Designing a minibinder for the GAF domain of the Azorhizobium caulinodans Nif-specific regulatory protein

The chemical problem at this site is how to cover a greasy, largely helical surface while getting along with the polar groups around it. The target, the GAF domain of the Nif-specific regulatory protein from Azorhizobium caulinodans, offers valine, leucine, methionine and phenylalanine side chains close to acids, arginines and amides. Burying the first set is generally favorable, whereas burying the second costs hydration that new interactions have to repay. Every structure and outcome here is computed, and none comes from a binding measurement.

The target sequence is: RLEVTLANVVNVLSSMLQMRHGMICILDSEGDPDMVATTGWTPEMAGQIRAHVPQKAIDQIVATQMPLVVQDVTADPLFAGHEDLFGPPEEATVSFIGVPIKADHHVMGTLSIDRIWDGTARFRFDEDVRFLTMVANLVGQTV

The starting binder, a helical design of 70 residues, is: DREIIKNFFIKLFRYAGPEEREVLDRYLERIKEREKNSKNKKERERLKLLIEGFKQAKEIVKEERKARRQ

Predicted complex (target, then binder):
Amino acid sequence: RLEVTLANVVNVLSSMLQMRHGMICILDSEGDPDMVATTGWTPEMAGQIRAHVPQKAIDQIVATQMPLVVQDVTADPLFAGHEDLFGPPEEATVSFIGVPIKADHHVMGTLSIDRIWDGTARFRFDEDVRFLTMVANLVGQTV
Amino acid sequence: DREIIKNFFIKLFRYAGPEEREVLDRYLERIKEREKNSKNKKERERLKLLIEGFKQAKEIVKEERKARRQ
């Protein structure tokens, strides 16, 4: 039931936002991925996501309880070792936006997107963070 | 498809306070602009469904709020 809800959320988000990838990650009591809903990867790569979530980025969102914006994933050590799933196509820059999914007093997961920037448009990170936070709060109420 | 989209936006509008509703309205305008400018027929069809669901959900929640005040 929850899996279907999370899949519906990422699919609607993929239609609303011009994103490359979307991910909802629900964490177990130890902070490891328990349930992962994704959009934008091939089926083969989606099968690998659970083992290859960007754990350092997730850990930072959990620790800070705040959104994380990474303007260029190749320049940020939080994404070291994740080039296969999050790296850019040859000449592009990839940005990442992640927000906490909160329930009462703790972060239970993260909602994130990544997006290709080709240098022609300025990103509206502040509005996207606010929108994603609204969605994450809704998800937190459902869990 | 239509029901999933509509229900998603109903929940979002029920959650949203005044500031959040402004963000949602700006996103509707961004989606409308993308639909207007897209050269991909399938993308336009998907965006039309989103626009329809957004508008329906907004009206449903508006009517819910009016009924609650009565």
């Amino acid at each position: 039931r929850l899996e279907v809800t999370l899949a519906n959320v990422v699919n609607v988000l993929s239609s609303m936002l011009q994103m490359r990838h979307g991910m909802i990650c629900i964490l177990d009591s130890e902070g490891d991925p328990d349930m992962v809903a994704t959009t934008g990867w091939t089926p083969e790569m989606a099968g690998q996501i659970r083992a290859h979530v960007p754990q350092k980025a997730i850990d930072q969102i959990v620790a800070t309880q705040m959104p994380l914006v990474v303007q260029d994933v190749t320049a940020d050590p939080l994404f070291a070792g994740h080039e296969d799933l999050f790296g850019p196509p040859e000449e592009a820059t990839v940005s990442f936006i992640g927000v906490p999914i909160k329930a009462d007093h703790h972060v239970m997961g993260t909602l994130s997107i990544d997006r290709i920037w080709d240098g022609t448009a300025r990103f509206r990170f502040d509005e996207d963070v606010r929108f994603l936070t609204m969605v994450a709060n809704l998800v937190g109420q459902t869990v | 498809d239509r029901e999933i989209i509509k229900n998603f936006f109903i929940k979002l509008f029920r959650y949203a306070g005044p500031e959040e509703r402004e963000v949602l309205d700006r996103y509707l305008e961004r989606i409308k602009e993308r639909e207007k400018n897209s050269k991909n027929k399938k993308e336009r069809e998907r965006l039309k469904l989103l626009i329809e669901g957004f508008k329906q959900a907004k009206e449903i929640v508006k009517e819910e709020r009016k009924a609650r005040r009565q």

Each candidate is made from, and compared with, the parent sequence, meaning the best design up to that point.

With R26M installed in its second helix, the binder is predicted to be equivalent to the parent sequence. Binder Arg26 forms a salt bridge with target Glu127, but also sits near the like charge of target Arg130. Methionine still lies against Glu127 while giving up both the attraction and the repulsion, so the two may roughly cancel. The parent sequence stays as it is.

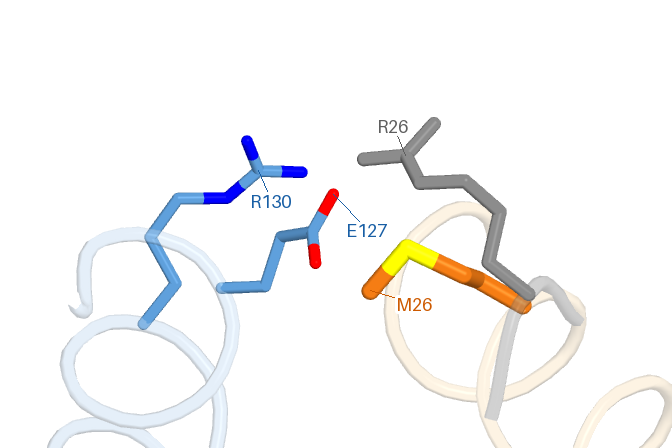
R26M beside target Glu127 and Arg130, with the old side chain in gray, the new one in orange and target residues in blue. Throughout, dashed lines are the polar contacts of just the one model drawn; the text goes by what most predictions agree on, which may be fewer bonds.

The predicted binding outcome for K11Y+E20G, relative to the parent sequence, is a loss. In the first helix, tyrosine touches target Leu138 just as binder Lys11 does, so the ring finds no new partner. In the second, binder Glu20 rests against target Met134, which glycine hardly reaches. Glycine also tends to destabilize helices, making it a plausible culprit, but the two effects cannot be separated. Neither mutation is kept.

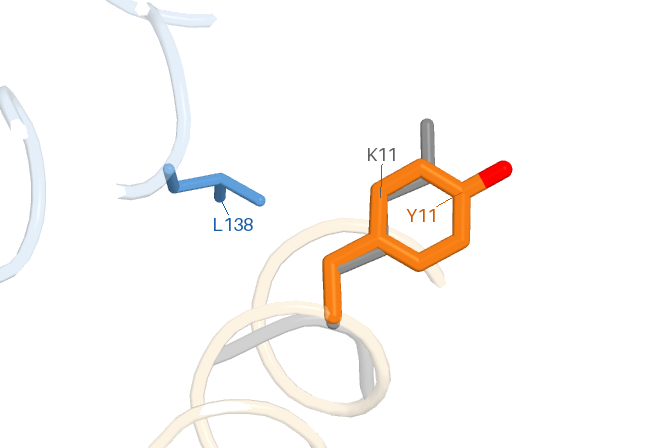
Position 11 in the K11Y mutation, shown with target Leu138.

The Y27M candidate is expected to bind more tightly than the parent sequence. Binder Tyr27, in the second helix, contacts target Leu17, Glu127, Asp128 and Phe131 and hydrogen bonds to Asp128. Methionine retains only the Phe131 contact, while binder Leu12 picks up target Leu138. A smaller footprint can evidently be preferable. One reading is that the rigid ring crowds this spot or shields the acids from water, at a cost its hydrogen bond does not cover. Y27M joins the parent sequence.

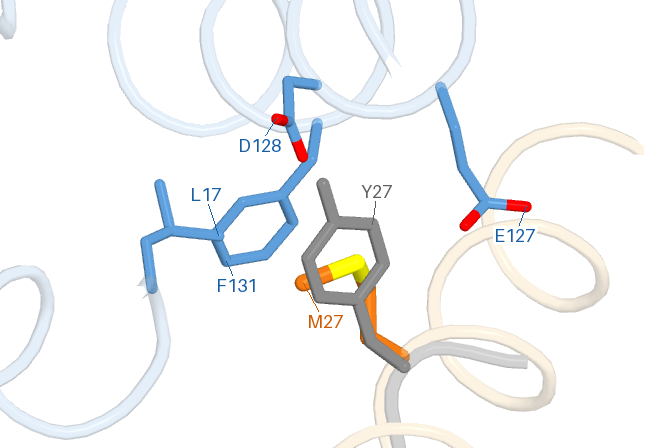
Y27M among target Leu17, Glu127, Asp128 and Phe131.

With I31L, the models give a binder on a par with the parent sequence. Either isomer at this second-helix position meets Met16 in a target loop. Elsewhere, binder Leu12 reaches target Phe131 and binder Phe54 reaches Met16, without a net benefit. The flexible methionine probably accommodates both branching patterns, and Ile31 stays.

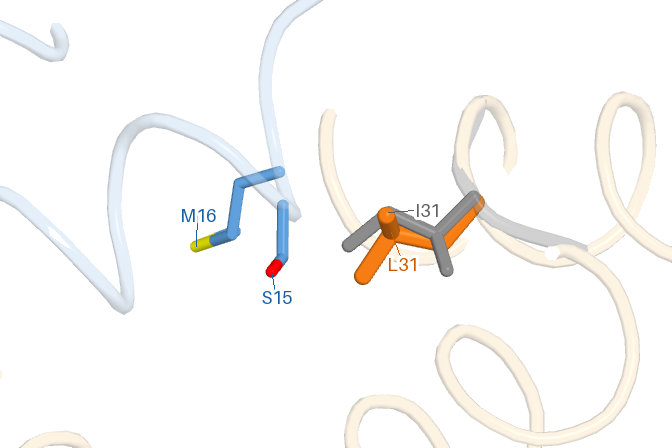
I31L next to target Ser15 and Met16.

For V23Y, the computed outcome is a large loss. Binder Val23, in the second helix, nestles against target Arg130, Phe131 and Met134. Tyrosine contacts Glu127 and Arg130 instead, abandoning both hydrophobic partners, and binder Leu12 loses target Val135 as well. The likely explanation is that the ring cannot fit where valine does and disturbs the neighboring packing. Val23 is retained.

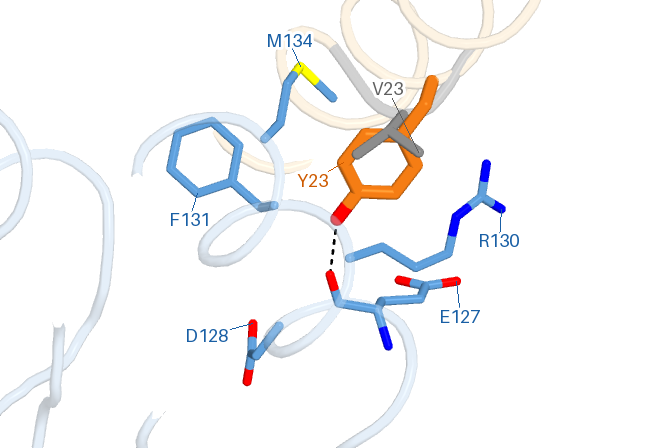
V23Y with target Glu127, Asp128, Arg130, Phe131 and Met134.

The L24F candidate is predicted to bind far less tightly than the parent sequence. Both leucine and phenylalanine at this neighboring binder position touch target Phe131 and Met134, so the contacts alone do not explain the drop. Shape may be the issue, since a broad, flat ring needs different room than a branched aliphatic chain. The mutation is discarded.

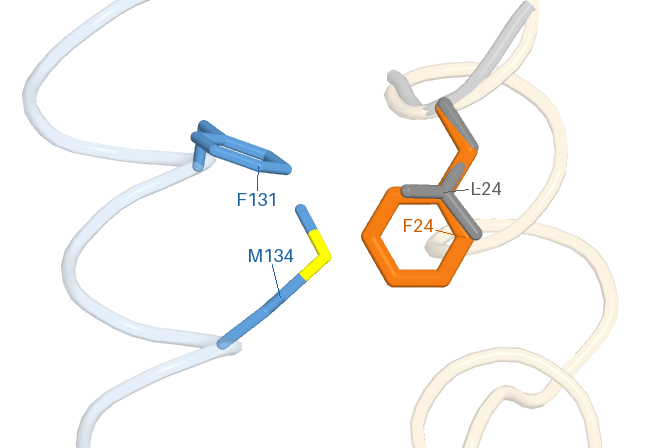
L24F against target Phe131 and Met134.

With Y15R in the first helix, the binder is expected to be superior to the parent sequence. Binder Tyr15 lies against target Met134, Asn137 and Gln141 and hydrogen bonds to Asn137. Arginine gives up that bond and the Met134 contact, keeps both amides as neighbors and adds target Leu138, which binder Phe8 now reaches too. No salt bridge appears. Arginine may suit this mixed surface because its flexible stem can cover a leucine while its charged tip stays hydrated. Y15R is carried forward.

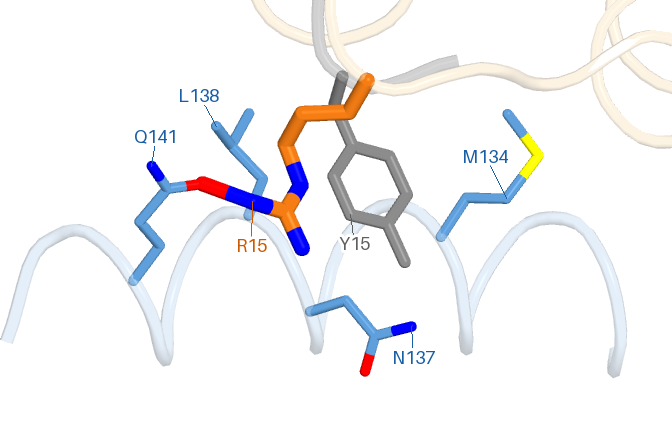
Y15R alongside target Met134, Asn137, Leu138 and Gln141.

Against this updated parent sequence, R15F+R46Y comes out as a large predicted loss. Phenylalanine at binder position 15 keeps target Asn137 and Gln141 but loses Leu138. In the third helix, binder Arg46 has no persistent target contact, and its tyrosine replacement touches target Ser15. The result fits the idea that rings suit position 15 poorly, although R46Y could equally be responsible. Both arginines stay.

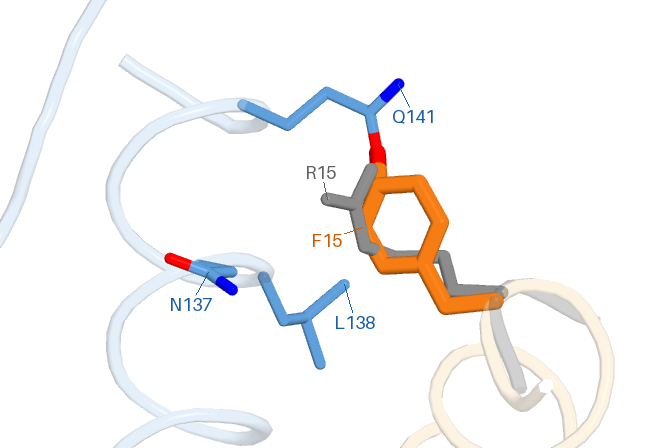
The R15F mutation with target Asn137, Leu138 and Gln141.

The F8Y+L24I candidate binds much more weakly than the parent sequence in the predictions. Binder Phe8, in the first helix, spans target Val9, Val12, Val135 and Leu138, whereas tyrosine holds only Val9. Isoleucine at binder position 24 keeps target Met134 but loses Phe131. A hydroxyl in a nonpolar patch and a branch closer to the backbone could each spoil the fit, and the blame cannot be divided. Neither is adopted.

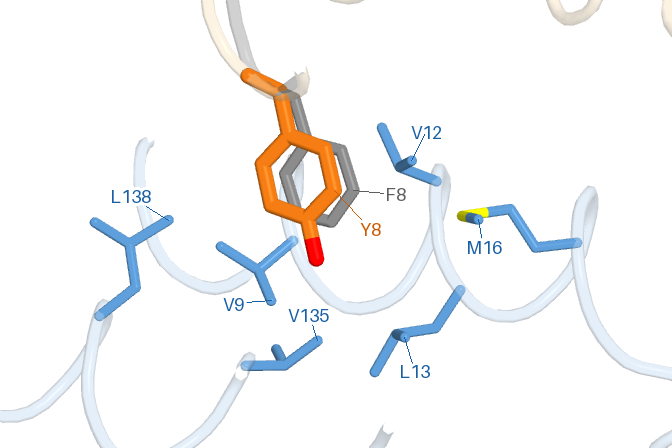
F8Y amid target Val9, Val12, Leu13, Met16, Val135 and Leu138.

With I31L installed on the parent sequence that now carries Arg15, the prediction is an equivalent binder. Position 31 still contacts target Met16. Binder Leu12, Arg46 and Phe54 gain target Phe131, Ser15 and Met16 respectively, while binder Arg30 slips away from target Arg124. These rearrangements apparently add up to little, and isoleucine remains.

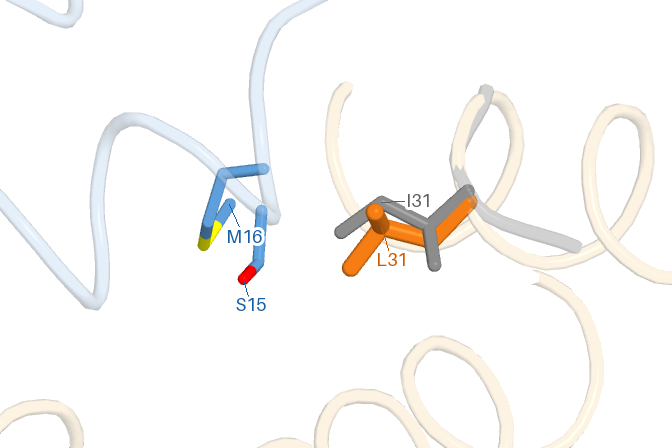
The I31L substitution beside Ser15 and Met16 of the target.

The modelled outcome for R26S is a wash. Serine replaces the salt bridge to target Glu127 with a hydrogen bond and removes the positive charge near target Arg130. Binder Arg30 also loses contact with target Arg124. As with methionine, giving up the salt bridge seems to cost nothing overall, perhaps because a repulsion goes with it. The parent sequence is unchanged.

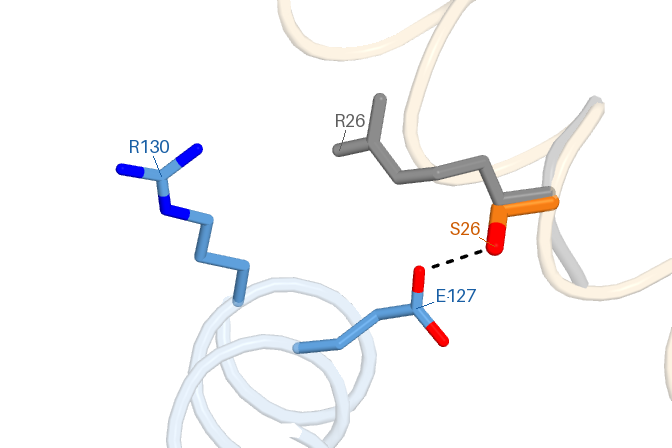
R26S near target Glu127 and Arg130.

The R26S+R34Q candidate is predicted to bind more tightly than the parent sequence. Ser26 again hydrogen bonds to target Glu127. Farther along the second helix, binder Arg34 hydrogen bonds to the backbone of target Met16 and leans on Gln18, whereas glutamine bonds to the backbone of target Ser15. Binder Phe9, Leu12 and Met27 gain target Val12, Phe131 and Leu17 respectively, while binder Leu50 lets go of Ser15 and Met16.

Since R26S by itself makes no clear difference, R34Q appears to supply the gain, either alone or in cooperation with the serine. The shorter, neutral amide may let the binder settle better against the hydrophobic surface. Both mutations enter the parent sequence.

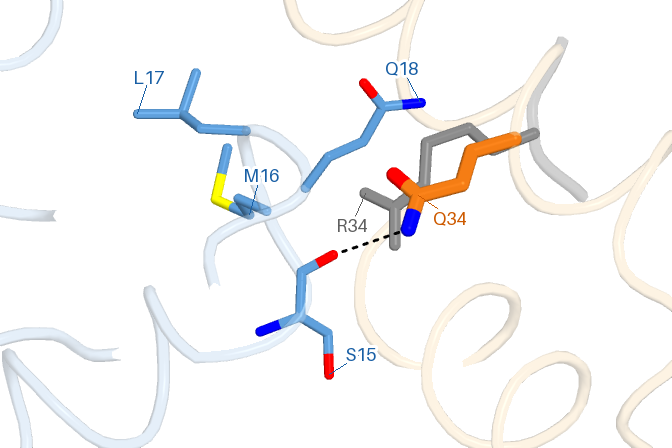
R34Q beside target Ser15, Met16, Leu17 and Gln18.

With I31L added to this background, the binder is expected to match the parent sequence. Leucine takes over the contact with target Met16, and nothing else changes. Getting the same answer in different backgrounds suggests real tolerance for either isomer. Ile31 is kept.

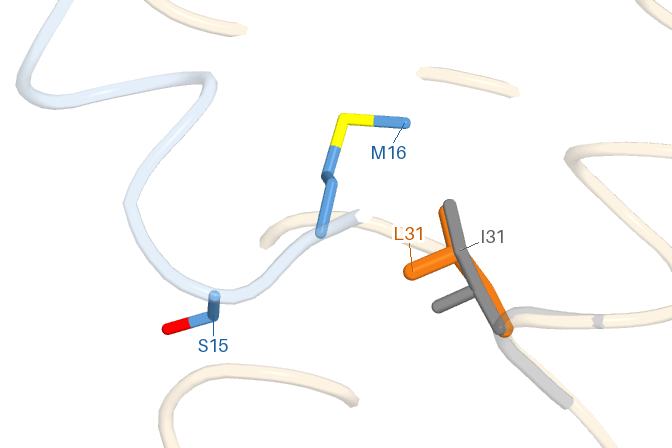
Isoleucine and leucine at binder position 31, with target Ser15 and Met16.

For L12I, the predicted outcome is no clear change. Binder Leu12, in the first helix, touches target Phe131, Met134, Val135 and Leu138. Isoleucine keeps all but Phe131, and binder Arg46 gains a hydrogen bond to target Ser15. An aliphatic side chain of this size seems sufficient, even without reaching the target's ring. Leu12 stays.

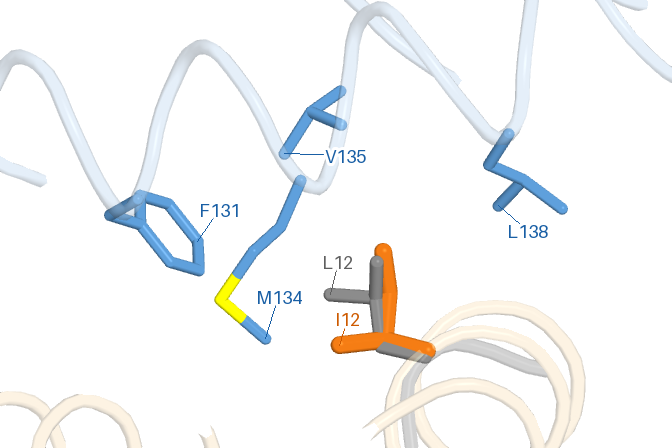
L12I with target Phe131, Met134, Val135 and Leu138.

The N37K candidate is computed to bind about as tightly as the parent sequence. Neither asparagine nor lysine at this second-helix position makes a lasting target contact, which probably explains why the added charge matters so little. Binder Arg30 loses its contact with target Arg124, to no evident effect. The mutation is not taken up.

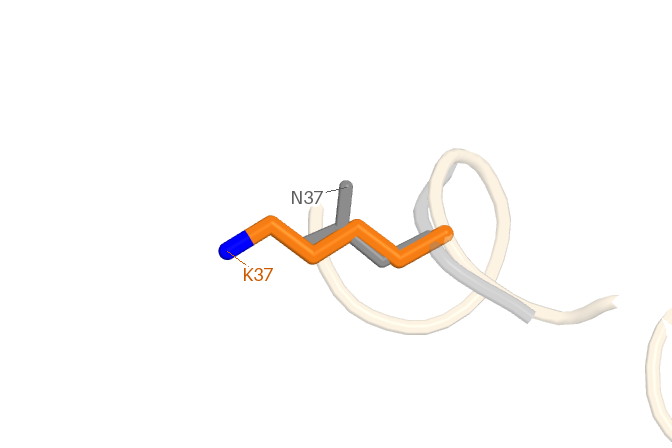
N37K on the binder, with no target residue near enough to be drawn.

With M27Y, which restores the starting residue, the binder is predicted to be far inferior to the parent sequence. Binder Met27 by now contacts target Leu17, Glu127 and Phe131. Tyrosine keeps these and adds Asp128, hydrogen bonding to both its side chain and its backbone, but binder Phe9 loses target Val12. The swap thus favors methionine in both directions, despite tyrosine's hydrogen bonds. That distant lost contact hints that the ring shifts how the whole binder sits. Met27 remains.

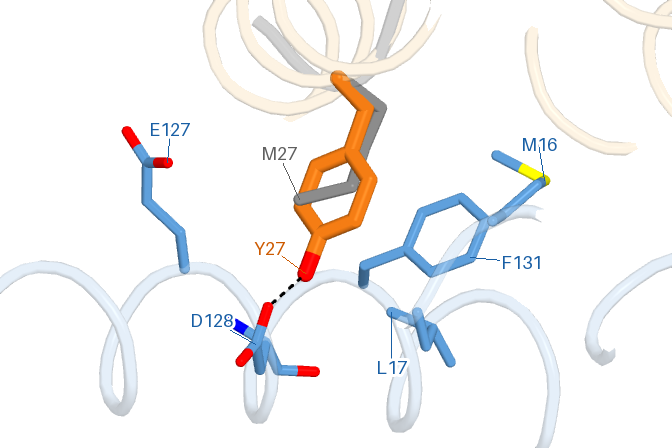
M27Y with target Met16, Leu17, Glu127, Asp128 and Phe131.

The computed outcome for I5V is a wash. Binder Ile5, in the first helix, only grazes target Val12, and valine does the same. Removing one carbon from so marginal a contact presumably changes little, and the parent sequence keeps isoleucine.

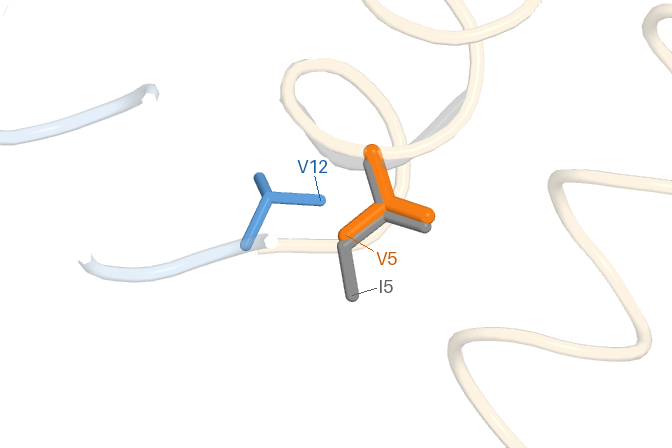
I5V near target Val12.

The E19Q+R30H candidate is expected to bind far less tightly than the parent sequence. Both positions lie in the second helix. Binder Glu19 just brushes target Arg130, and glutamine has no stable contact. Binder Arg30 forms salt bridges with target Glu127 and Asp128, though it also touches Arg124 and sits near the positive charge of both that residue and target Arg115. Histidine, shorter and mostly neutral, manages only a hydrogen bond to Glu127. The lost salt bridges are the likelier cause, but removing the Glu19 charge may contribute. Neither mutation is kept.

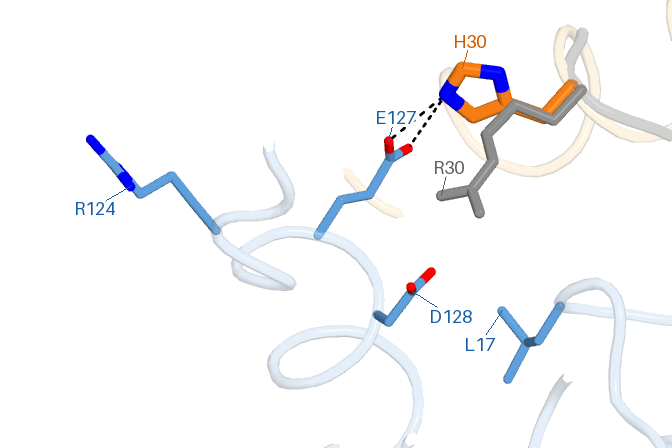
R30H among target Leu17, Arg124, Glu127 and Asp128.

The best design overall carries Y15R+R26S+Y27M+R34Q. It is predicted to be a far better binder than the starting design, and its interface is modelled with confidence.

Its sequence is: DREIIKNFFIKLFRRAGPEEREVLDSMLERIKEQEKNSKNKKERERLKLLIEGFKQAKEIVKEERKARRQ

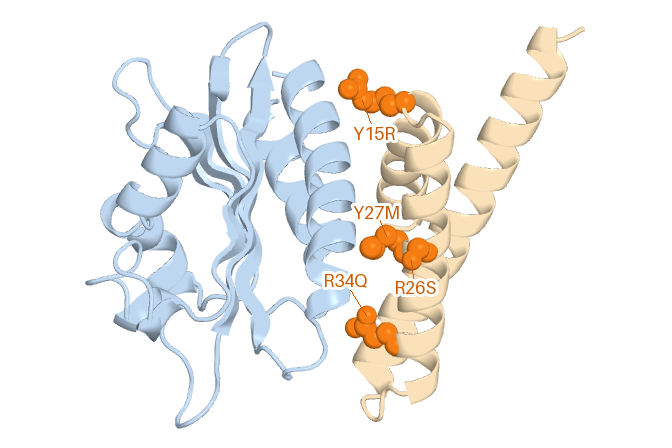
The whole final complex, with the target in pale blue, the binder in pale orange and the side chains that differ from the start as orange spheres.

What the predictions favor for this target is a closely fitted hydrophobic center. Binder Phe8 covers target Val9, Val12, Leu13, Val135 and Leu138, with Phe9 alongside on Val12 and Met16. Binder Leu12, Val23 and Leu24 gather around target Phe131 and Met134, and flexible Met27 spans target Leu17 and Phe131. Positions 12 and 31 accept either leucine or isoleucine.

Around that center, the predictions favor arginine at binder position 15, over target Asn137, Leu138 and Gln141, and glutamine at 34, against the Ser15 backbone, tested only together with Ser26. Arg30 looks worth keeping for the target's Glu127 and Asp128, while positions 5, 26 and 37 tolerate the substitutions tried.

The clearest things to avoid are tyrosine at binder positions 23 and 27 and phenylalanine at 24. The combinations K11Y+E20G, R15F+R46Y, F8Y+L24I and E19Q+R30H are also disfavored, though their members are not tested singly. On this surface, a side chain that fits is predicted to serve better than a bulkier one, even when the bulkier one brings a hydrogen bond.